# Fitting a helical minibinder to a bacterial thioesterase

The site on this bacterial thioesterase posed a mixed chemical problem. Hydrophobic side chains from its helices, a strand and a loop formed a patch bordered by acids, lysines and backbone groups. A binder had to cover the nonpolar surface while accommodating that polar rim.

Target sequence: MAKIAIRGYHLDAYQHVNNARYLEFLEEARWQYFDNISNAAYQELGISFFIVNININYRLPATLGDVIEIKTEVGKIGNTSMTFNQKIVLDGTDKLICDAAITFVILDQKTEKPIKIDDKVKSLLLKEIAK

Starting binder, 74 residues: GPSKEEYEEKKKEVREVIERAIEILENKKATKEELRKVINELEELADFFEGRDKKIIKLAIKLLISLYEEIIKQ

Modelled complex:
């Protein structure tokens, strides 16, 4: 799980975490979740993950000195897309600061076109998970 | 928490179950029941783990459930 201490450089003029910073926190948490798989997919498997939608909700502001925790879970895996559900809570509590649904497609790097998440793609991803 | 040796043994069990799942996918000889069994085994193993390792196992489970659902619709 990713934890971040809120510092002055995270804040906007109103002394709250800038909305764009939350997207950066969510992205870092996804990299920590998928580090091995994302790198292998890009470099060895000839595929890449491409975000096609972010639904984000700002529930409570984070402020200076807060410690936040980012939780990442796999959601639905469809025929052509994958969804990841993320939420940010105040560390040590259930206070929800932010939640988001992130939708990815898988691109073939050579054609640059989306591909189906079929048996072959699933097998490749499973092989990376098993390493 | 678990010992280092116990943790590594459980990770090995996960790898073995996932490898059986890959064989099912590549050989196309297995029944729906065999795939369901592998999914159930991974779900039980996932309970041992926390954090990133648990989440990675849950990704594997979601991939297999997606496959299972496609098969039962055919």
């Amino acid at each position: 799980m990713a934890k971040i201490a809120i510092r002055g450089y995270h804040l906007d003029a109103y002394q709250h975490v800038n909305n764009a910073r939350y997207l950066e926190f969510l992205e870092e948490a996804r990299w920590q979740y998928f580090d091995n798989i994302s790198n292998a997919a890009y470099q060895e498997l000839g595929i890449s993950f491409f975000i096609v939608n972010i639904n984000i909700n700002y529930r409570l502001p984070a402020t200076l000195g807060d410690v936040i925790e980012i939780k990442t879970e796999v959601g639905k895996i469809g025929n052509t897309s994958m969804t990841f559900n993320q939420k940010i809570v105040l560390d040590g509590t259930d206070k929800l600061i932010c939640d988001a649904a992130i939708t990815f497609v898988i691109l073939d790097q050579k054609t640059e076109k989306p591909i189906k998440i079929d048996d072959k793609v699933k097998s490749l991803l499973l092989k990376e998970i098993a390493k | 928490g678990p010992s280092k040796e116990e943790y590594e043994e459980k990770k090995k069990e996960v790898r073995e179950v996932i490898e059986r799942a890959i064989e099912i996918l590549e050989n196309k000889k297995a029944t729906k029941e065999e795939l369901r069994k592998v999914i159930n085994e991974l779900e039980e193993l996932a309970d041992f783990f926390e954090g990133r390792d648990k989440k990675i196992i849950k990704l594997a489970i979601k991939l297999l459930i997606s496959l299972y659902e496609e098969i039962i619709k055919q």

The binder engaged the site through its first and third helices. Each variant was made from, and compared with, the best design so far, called the parent. All structures and binding effects here were computed, and experiments would be needed to confirm them.

## I22V and A60V

Binder I22, on helix 1, lay against target L126 and K127, while A60, on helix 3, touched target I129. With both changed to valine, predicted affinity decreased sharply, and the variant could not be placed reliably. Shortening one side chain may have left a gap, or enlarging the other may have caused crowding; the pair did not separate these effects.

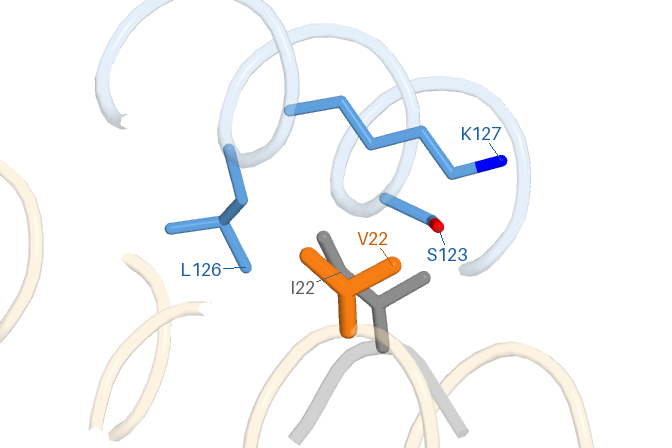
I22V beside target S123, L126 and K127, with the old side chain gray, the new one orange and target residues blue, as in all close-ups. In every panel, a dashed line is a polar contact in that particular model; the description keeps to bonds found in a majority of the models.

## S66R

On helix 3, binder S66 touched target I77 and hydrogen-bonded to K122. Arginine made the modelled interaction much weaker and left the binding geometry uncertain. A long, positive side chain was probably a poor fit beside the target's lysine.

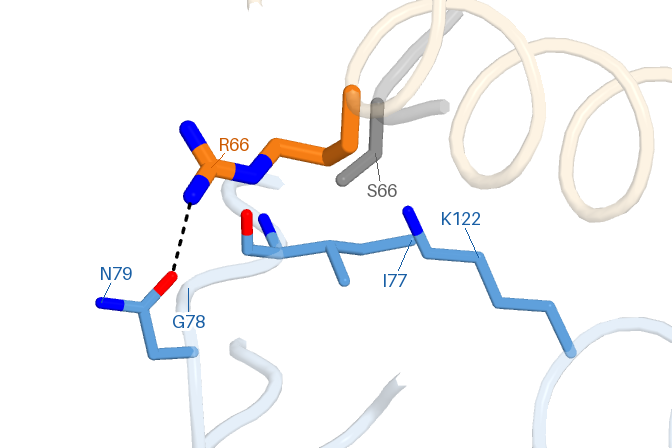
S66R with target I77, G78, N79 and K122.

## E26T

Binder E26, on helix 1, formed a hydrogen bond with target S123 and a salt bridge with K127. The threonine variant was far inferior by the score and had no dependable pose. Being short and neutral, threonine could not have replaced the salt bridge, which may explain the loss.

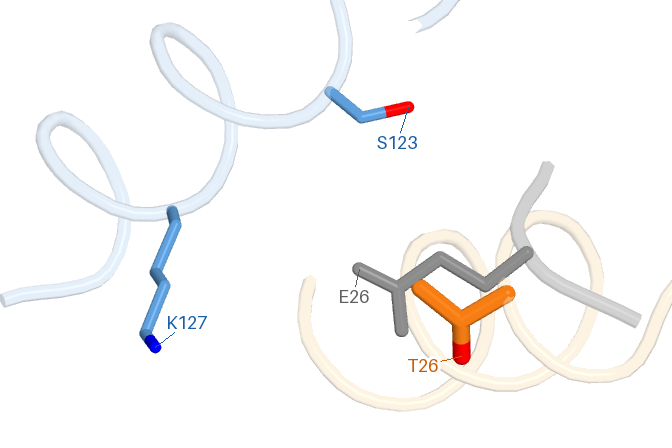
E26T near target S123 and K127.

## L25A and S66D

This variant trimmed binder L25, which rested against target D119 and S123, and put an acid in place of S66, next to target I77 and K122. Predicted affinity was much lower, with no trustworthy model of the complex. Aspartate might have paired with the lysine, but any such benefit seemed outweighed by lost leucine packing, the cost of burying a charge, or both.

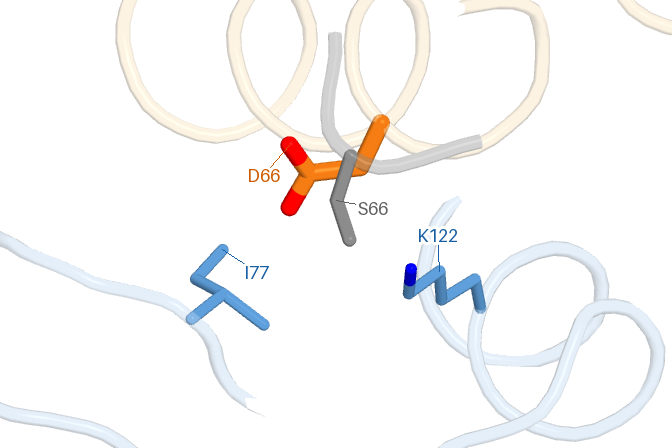
S66D with target I77 and K122.

## K58R and K62S

Of these helix 3 lysines, K58 had no steady partner, whereas K62 lay across target V74 and I77. Changing them to arginine and serine greatly weakened the modelled interaction, and no reliable pose emerged. Loss of the hydrocarbon stem of K62 was the likelier cause, although neither mutation was tested alone.

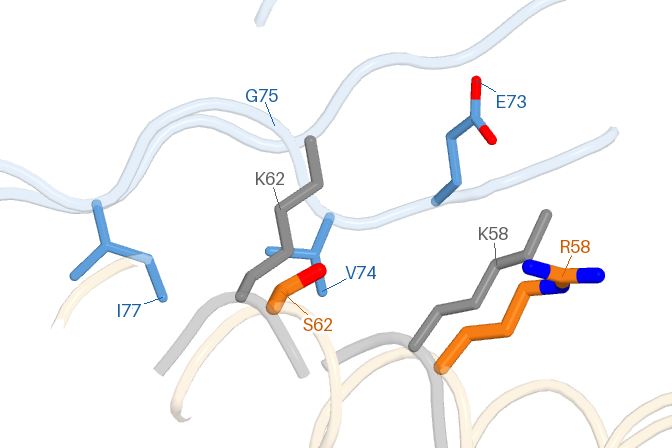
K62S and K58R alongside target E73, V74, G75 and I77.

## I18S and E70P

Binder I18, on helix 1, contacted target L126 and A130. E70, late in helix 3, formed a salt bridge with target K122 while sitting near the like-charged D119. With serine and proline in their places, predicted affinity decreased. The binder adopted a different pose, in which S18 touched target L125 and P70 had no lasting contact. Reduced hydrophobic cover, the missing salt bridge and proline's disruption of helices could each have contributed.

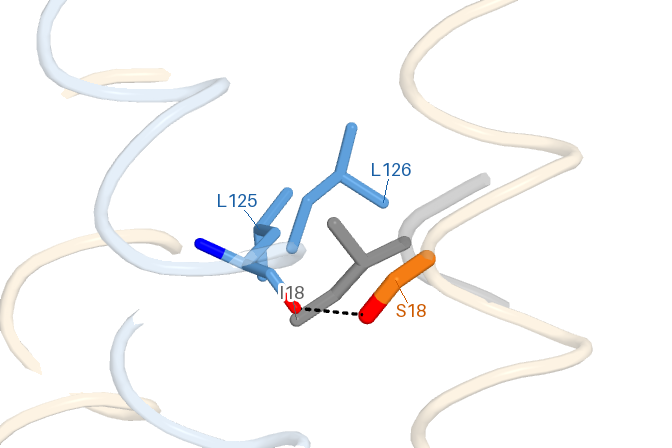
I18S with target L125 and L126, the old binder overlaid on the new pose.

## E26D

Aspartate kept the charge of binder E26, the partner of target S123 and K127, but shortened it by one methylene. Predicted affinity was far lower, and the binder's placement became uncertain. Taken with E26T, this suggested that the position needed glutamate's reach, and that charge alone was insufficient.

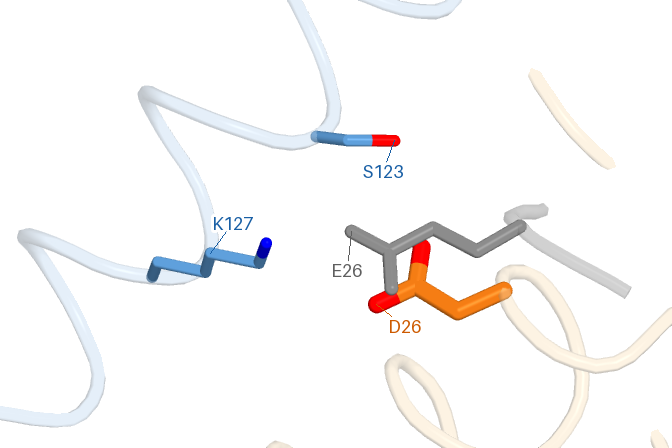
E26D near target S123 and K127.

## R52K

Binder R52, at the start of helix 3, only grazed target Q32, Y33, D35 and N36. With lysine there, predicted affinity increased, and the variant became the parent. K52 settled against Y33 and formed a salt bridge with D35. Binder K55 lost its backbone hydrogen bond to Y33 but gained a salt bridge with target E73, and binder I56 reached target F34. The slimmer lysine apparently seated this end of the helix better than arginine had.

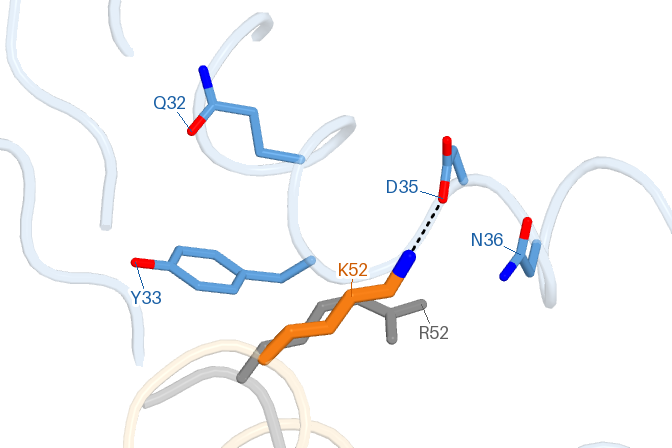
R52K among target Q32, Y33, D35 and N36.

## K62N

In the new parent, binder K62 stretched over target V74, G75 and I77. Asparagine made the modelled interaction much weaker. N62 still touched V74 and hydrogen-bonded to its backbone, but the pose shifted, and binder K55 and I56 lost their links to target E73 and F34, respectively. As with the serine variant, a short polar residue seemed unable to replace the packing of the lysine stem.

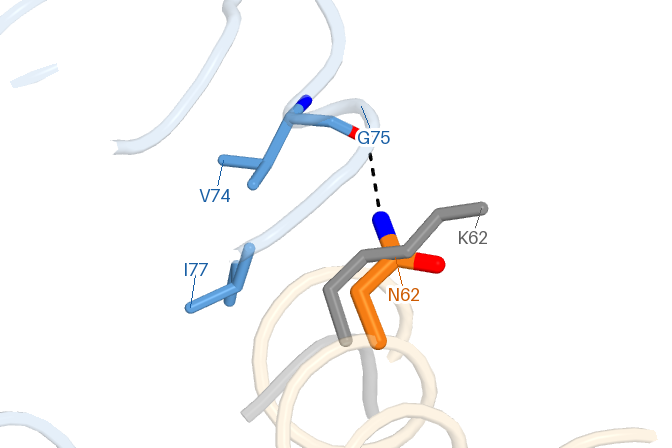
K62N with target V74, G75 and I77.

## S66N

Binder S66 now touched target I77 and hydrogen-bonded to both its backbone and K122. The asparagine variant was superior by the score and was carried forward. N66 kept those interactions and also nestled against K122. A neutral amide probably filled the space better while still donating and accepting hydrogen bonds, without the charge of the arginine or aspartate tried earlier.

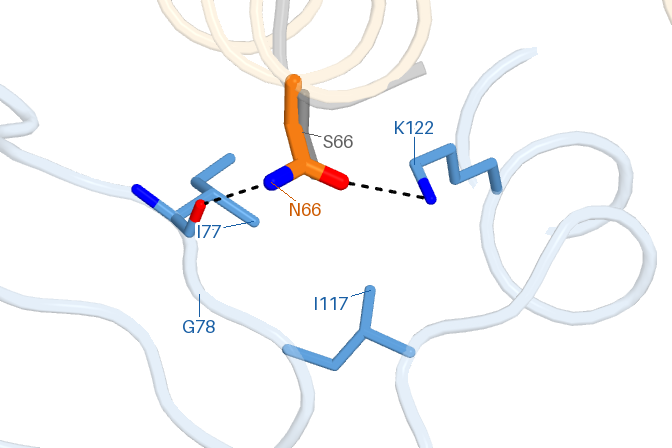
S66N amid target I77, G78, I117 and K122.

## K52F

Phenylalanine replaced binder K52, which leaned on target Y33 and paired with D35. Predicted affinity decreased steeply. F52 still met Y33, but the salt bridge was gone. Binder K55 and I56 also lost contact with target F34, and K55 lost a hydrogen bond to the backbone of target T72. An aromatic contact apparently could not make up for the lysine's charge and fit.

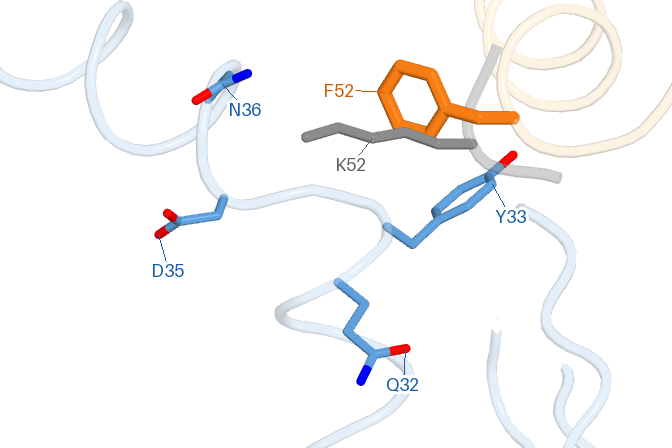
K52F among target Q32, Y33, D35 and N36.

## A60I

Binder A60, facing target I129, was enlarged to isoleucine. The modelled interaction became far weaker, with no credible docking arrangement. This agreed with the earlier variant containing A60V and suggested that there was little room for a branched side chain, however hydrophobic.

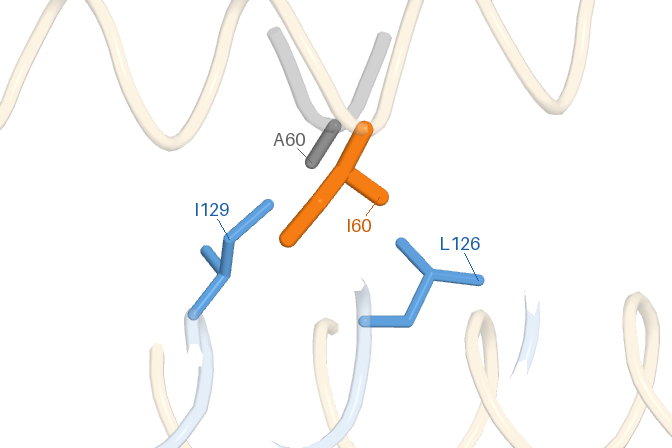
A60I with target L126 and I129, the variant overlaid on the earlier design's pose.

## R15N

Binder R15, on helix 1, rested against target A130. The asparagine variant was markedly inferior by the score. N15 only brushed A130, and the distant salt bridge between binder K52 and target D35 disappeared. Arginine's length may have helped to steady the binder, but these contacts did not fully explain so large a change.

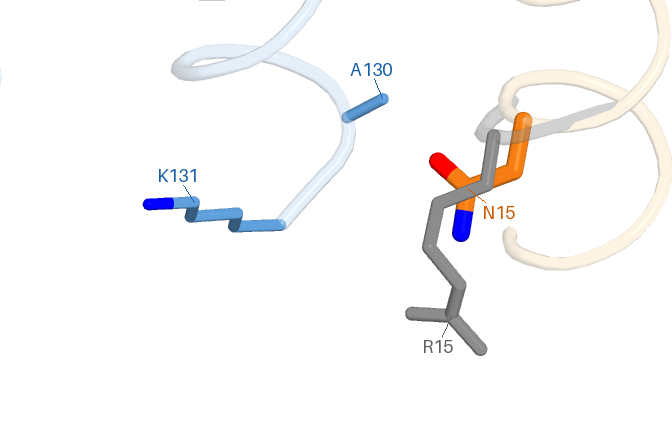
R15N near target A130 and K131.

## I18R and L59N

Binder I18 covered target L126 and A130, and L59, on helix 3, sat among target F34, V74 and I129. Substituting arginine and asparagine gave a much lower predicted affinity and no reliably defined complex. Both mutations put polar groups against hydrophobic surface, probably at a desolvation cost, though their separate shares were unknown.

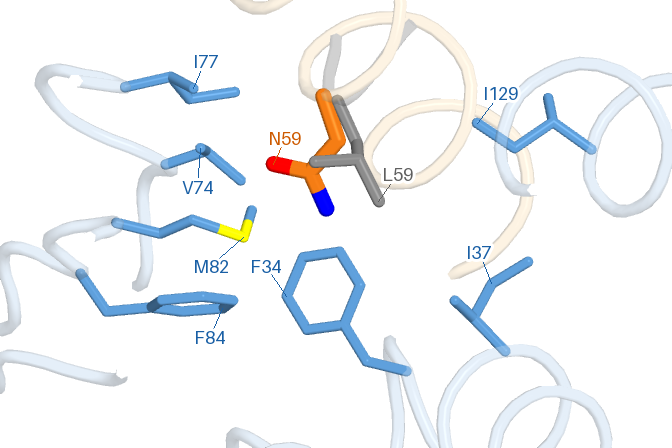
L59N with target F34, I37, V74, I77, M82, F84 and I129, the variant overlaid on the earlier design's pose.

## K52I

Isoleucine was next tried in place of binder K52, the partner of target Y33 and D35. Predicted affinity decreased greatly, and the pose could not be established. Like phenylalanine, isoleucine offered the aspartate no complementary charge, strengthening the inference that this position needed more than nonpolar contact.

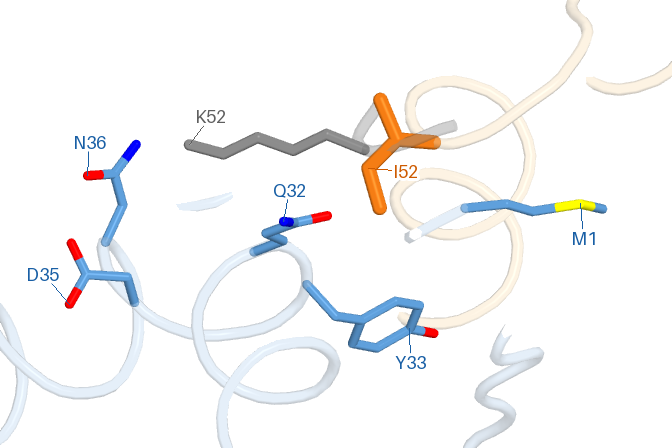
K52I with target M1, Q32, Y33, D35 and N36.

## I56L and L67E

On helix 3, binder I56 contacted target F34, I37 and I129, while L67 touched target K122. With leucine at 56 and glutamate at 67, the modelled interaction got stronger, and this variant became the parent.

L56 kept F34 and I37 but no longer reached I129. E67 stayed against K122 and added a salt bridge to it, despite lying near the target's acidic D119. Binder N66 and E70 gained hydrogen bonds to target N79, while binder L25 lost touch with D119. The added polar interactions offered a plausible explanation, but neither mutation could be credited alone.

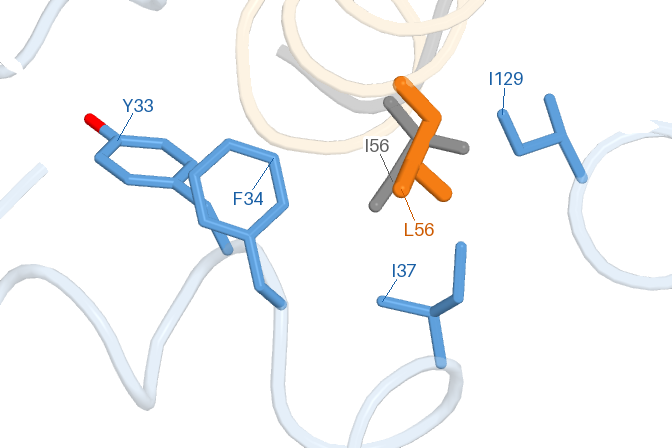
I56L with target Y33, F34, I37 and I129.

## G51Y and K52N

Binder G51, in the loop before helix 3, made only glancing contact with target Y33, and K52 engaged Y33 and D35. With tyrosine and asparagine at these positions, predicted affinity was lower, so the parent was kept.

Y51 lay against target M1, K71 and T72 and hydrogen-bonded to the T72 backbone, while N52 bonded to the M1 backbone. Binder K58 gained a salt bridge with target E73, but K55 lost its interactions with F34, T72 and E73. The new contacts apparently did not repay those given up by the lysines at 52 and 55.

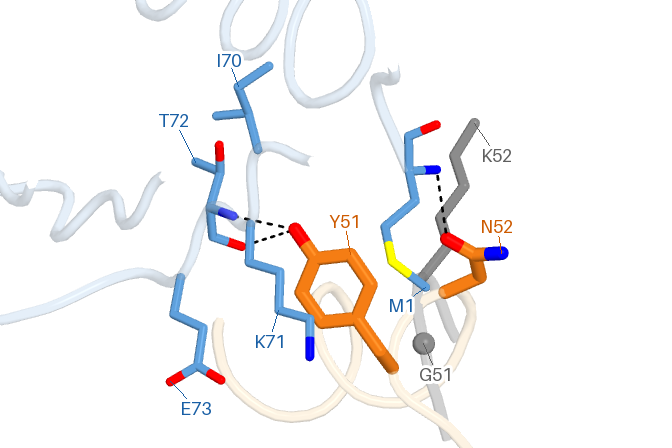
G51Y and K52N with target M1, I70, K71, T72 and E73, the old binder overlaid on the new pose.

## The final design and what the target favors

The best design carried R52K, I56L, S66N and L67E. Its predicted affinity was far higher than that of the starting binder, and its interface was modelled with confidence.

Final sequence: GPSKEEYEEKKKEVREVIERAIEILENKKATKEELRKVINELEELADFFEGKDKKLIKLAIKLLINEYEEIIKQ

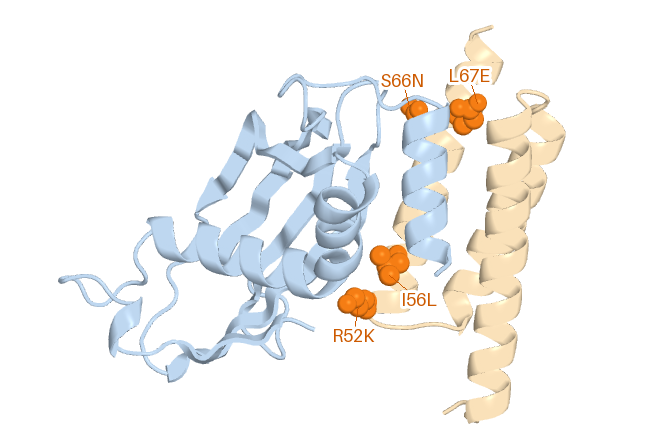
The whole final complex, with the target pale blue, the binder pale orange and side chains that differ from the start as orange spheres.

The predictions favored a hydrophobic center, with binder I18, I22, L56, L59 and L63 covering target F34, I37, V74, I77, L125, L126 and I129, and a small alanine at 60. The evidence for these larger residues came from paired mutations or, for L63, from contacts alone.

Around that center, they favored long, charged side chains on the binder: glutamate at 26 for target S123 and K127, lysine at 52 for Y33 and D35, lysine at 62 to lie over V74 and I77, and arginine at 15 against A130. Binder K55, never mutated, linked target Y33, F34, T72 and E73. Near target N79 and K122, the preferred arrangement was a neutral amide at 66 with glutamates at 67 and 70.

The predictions argued against shortening residues 15, 26 or 62, adding bulk at 60, placing arginine at 66 or putting a hydrophobic residue at 52. Less directly, they also disfavored polar substitutions in the hydrophobic center and proline within helix 3.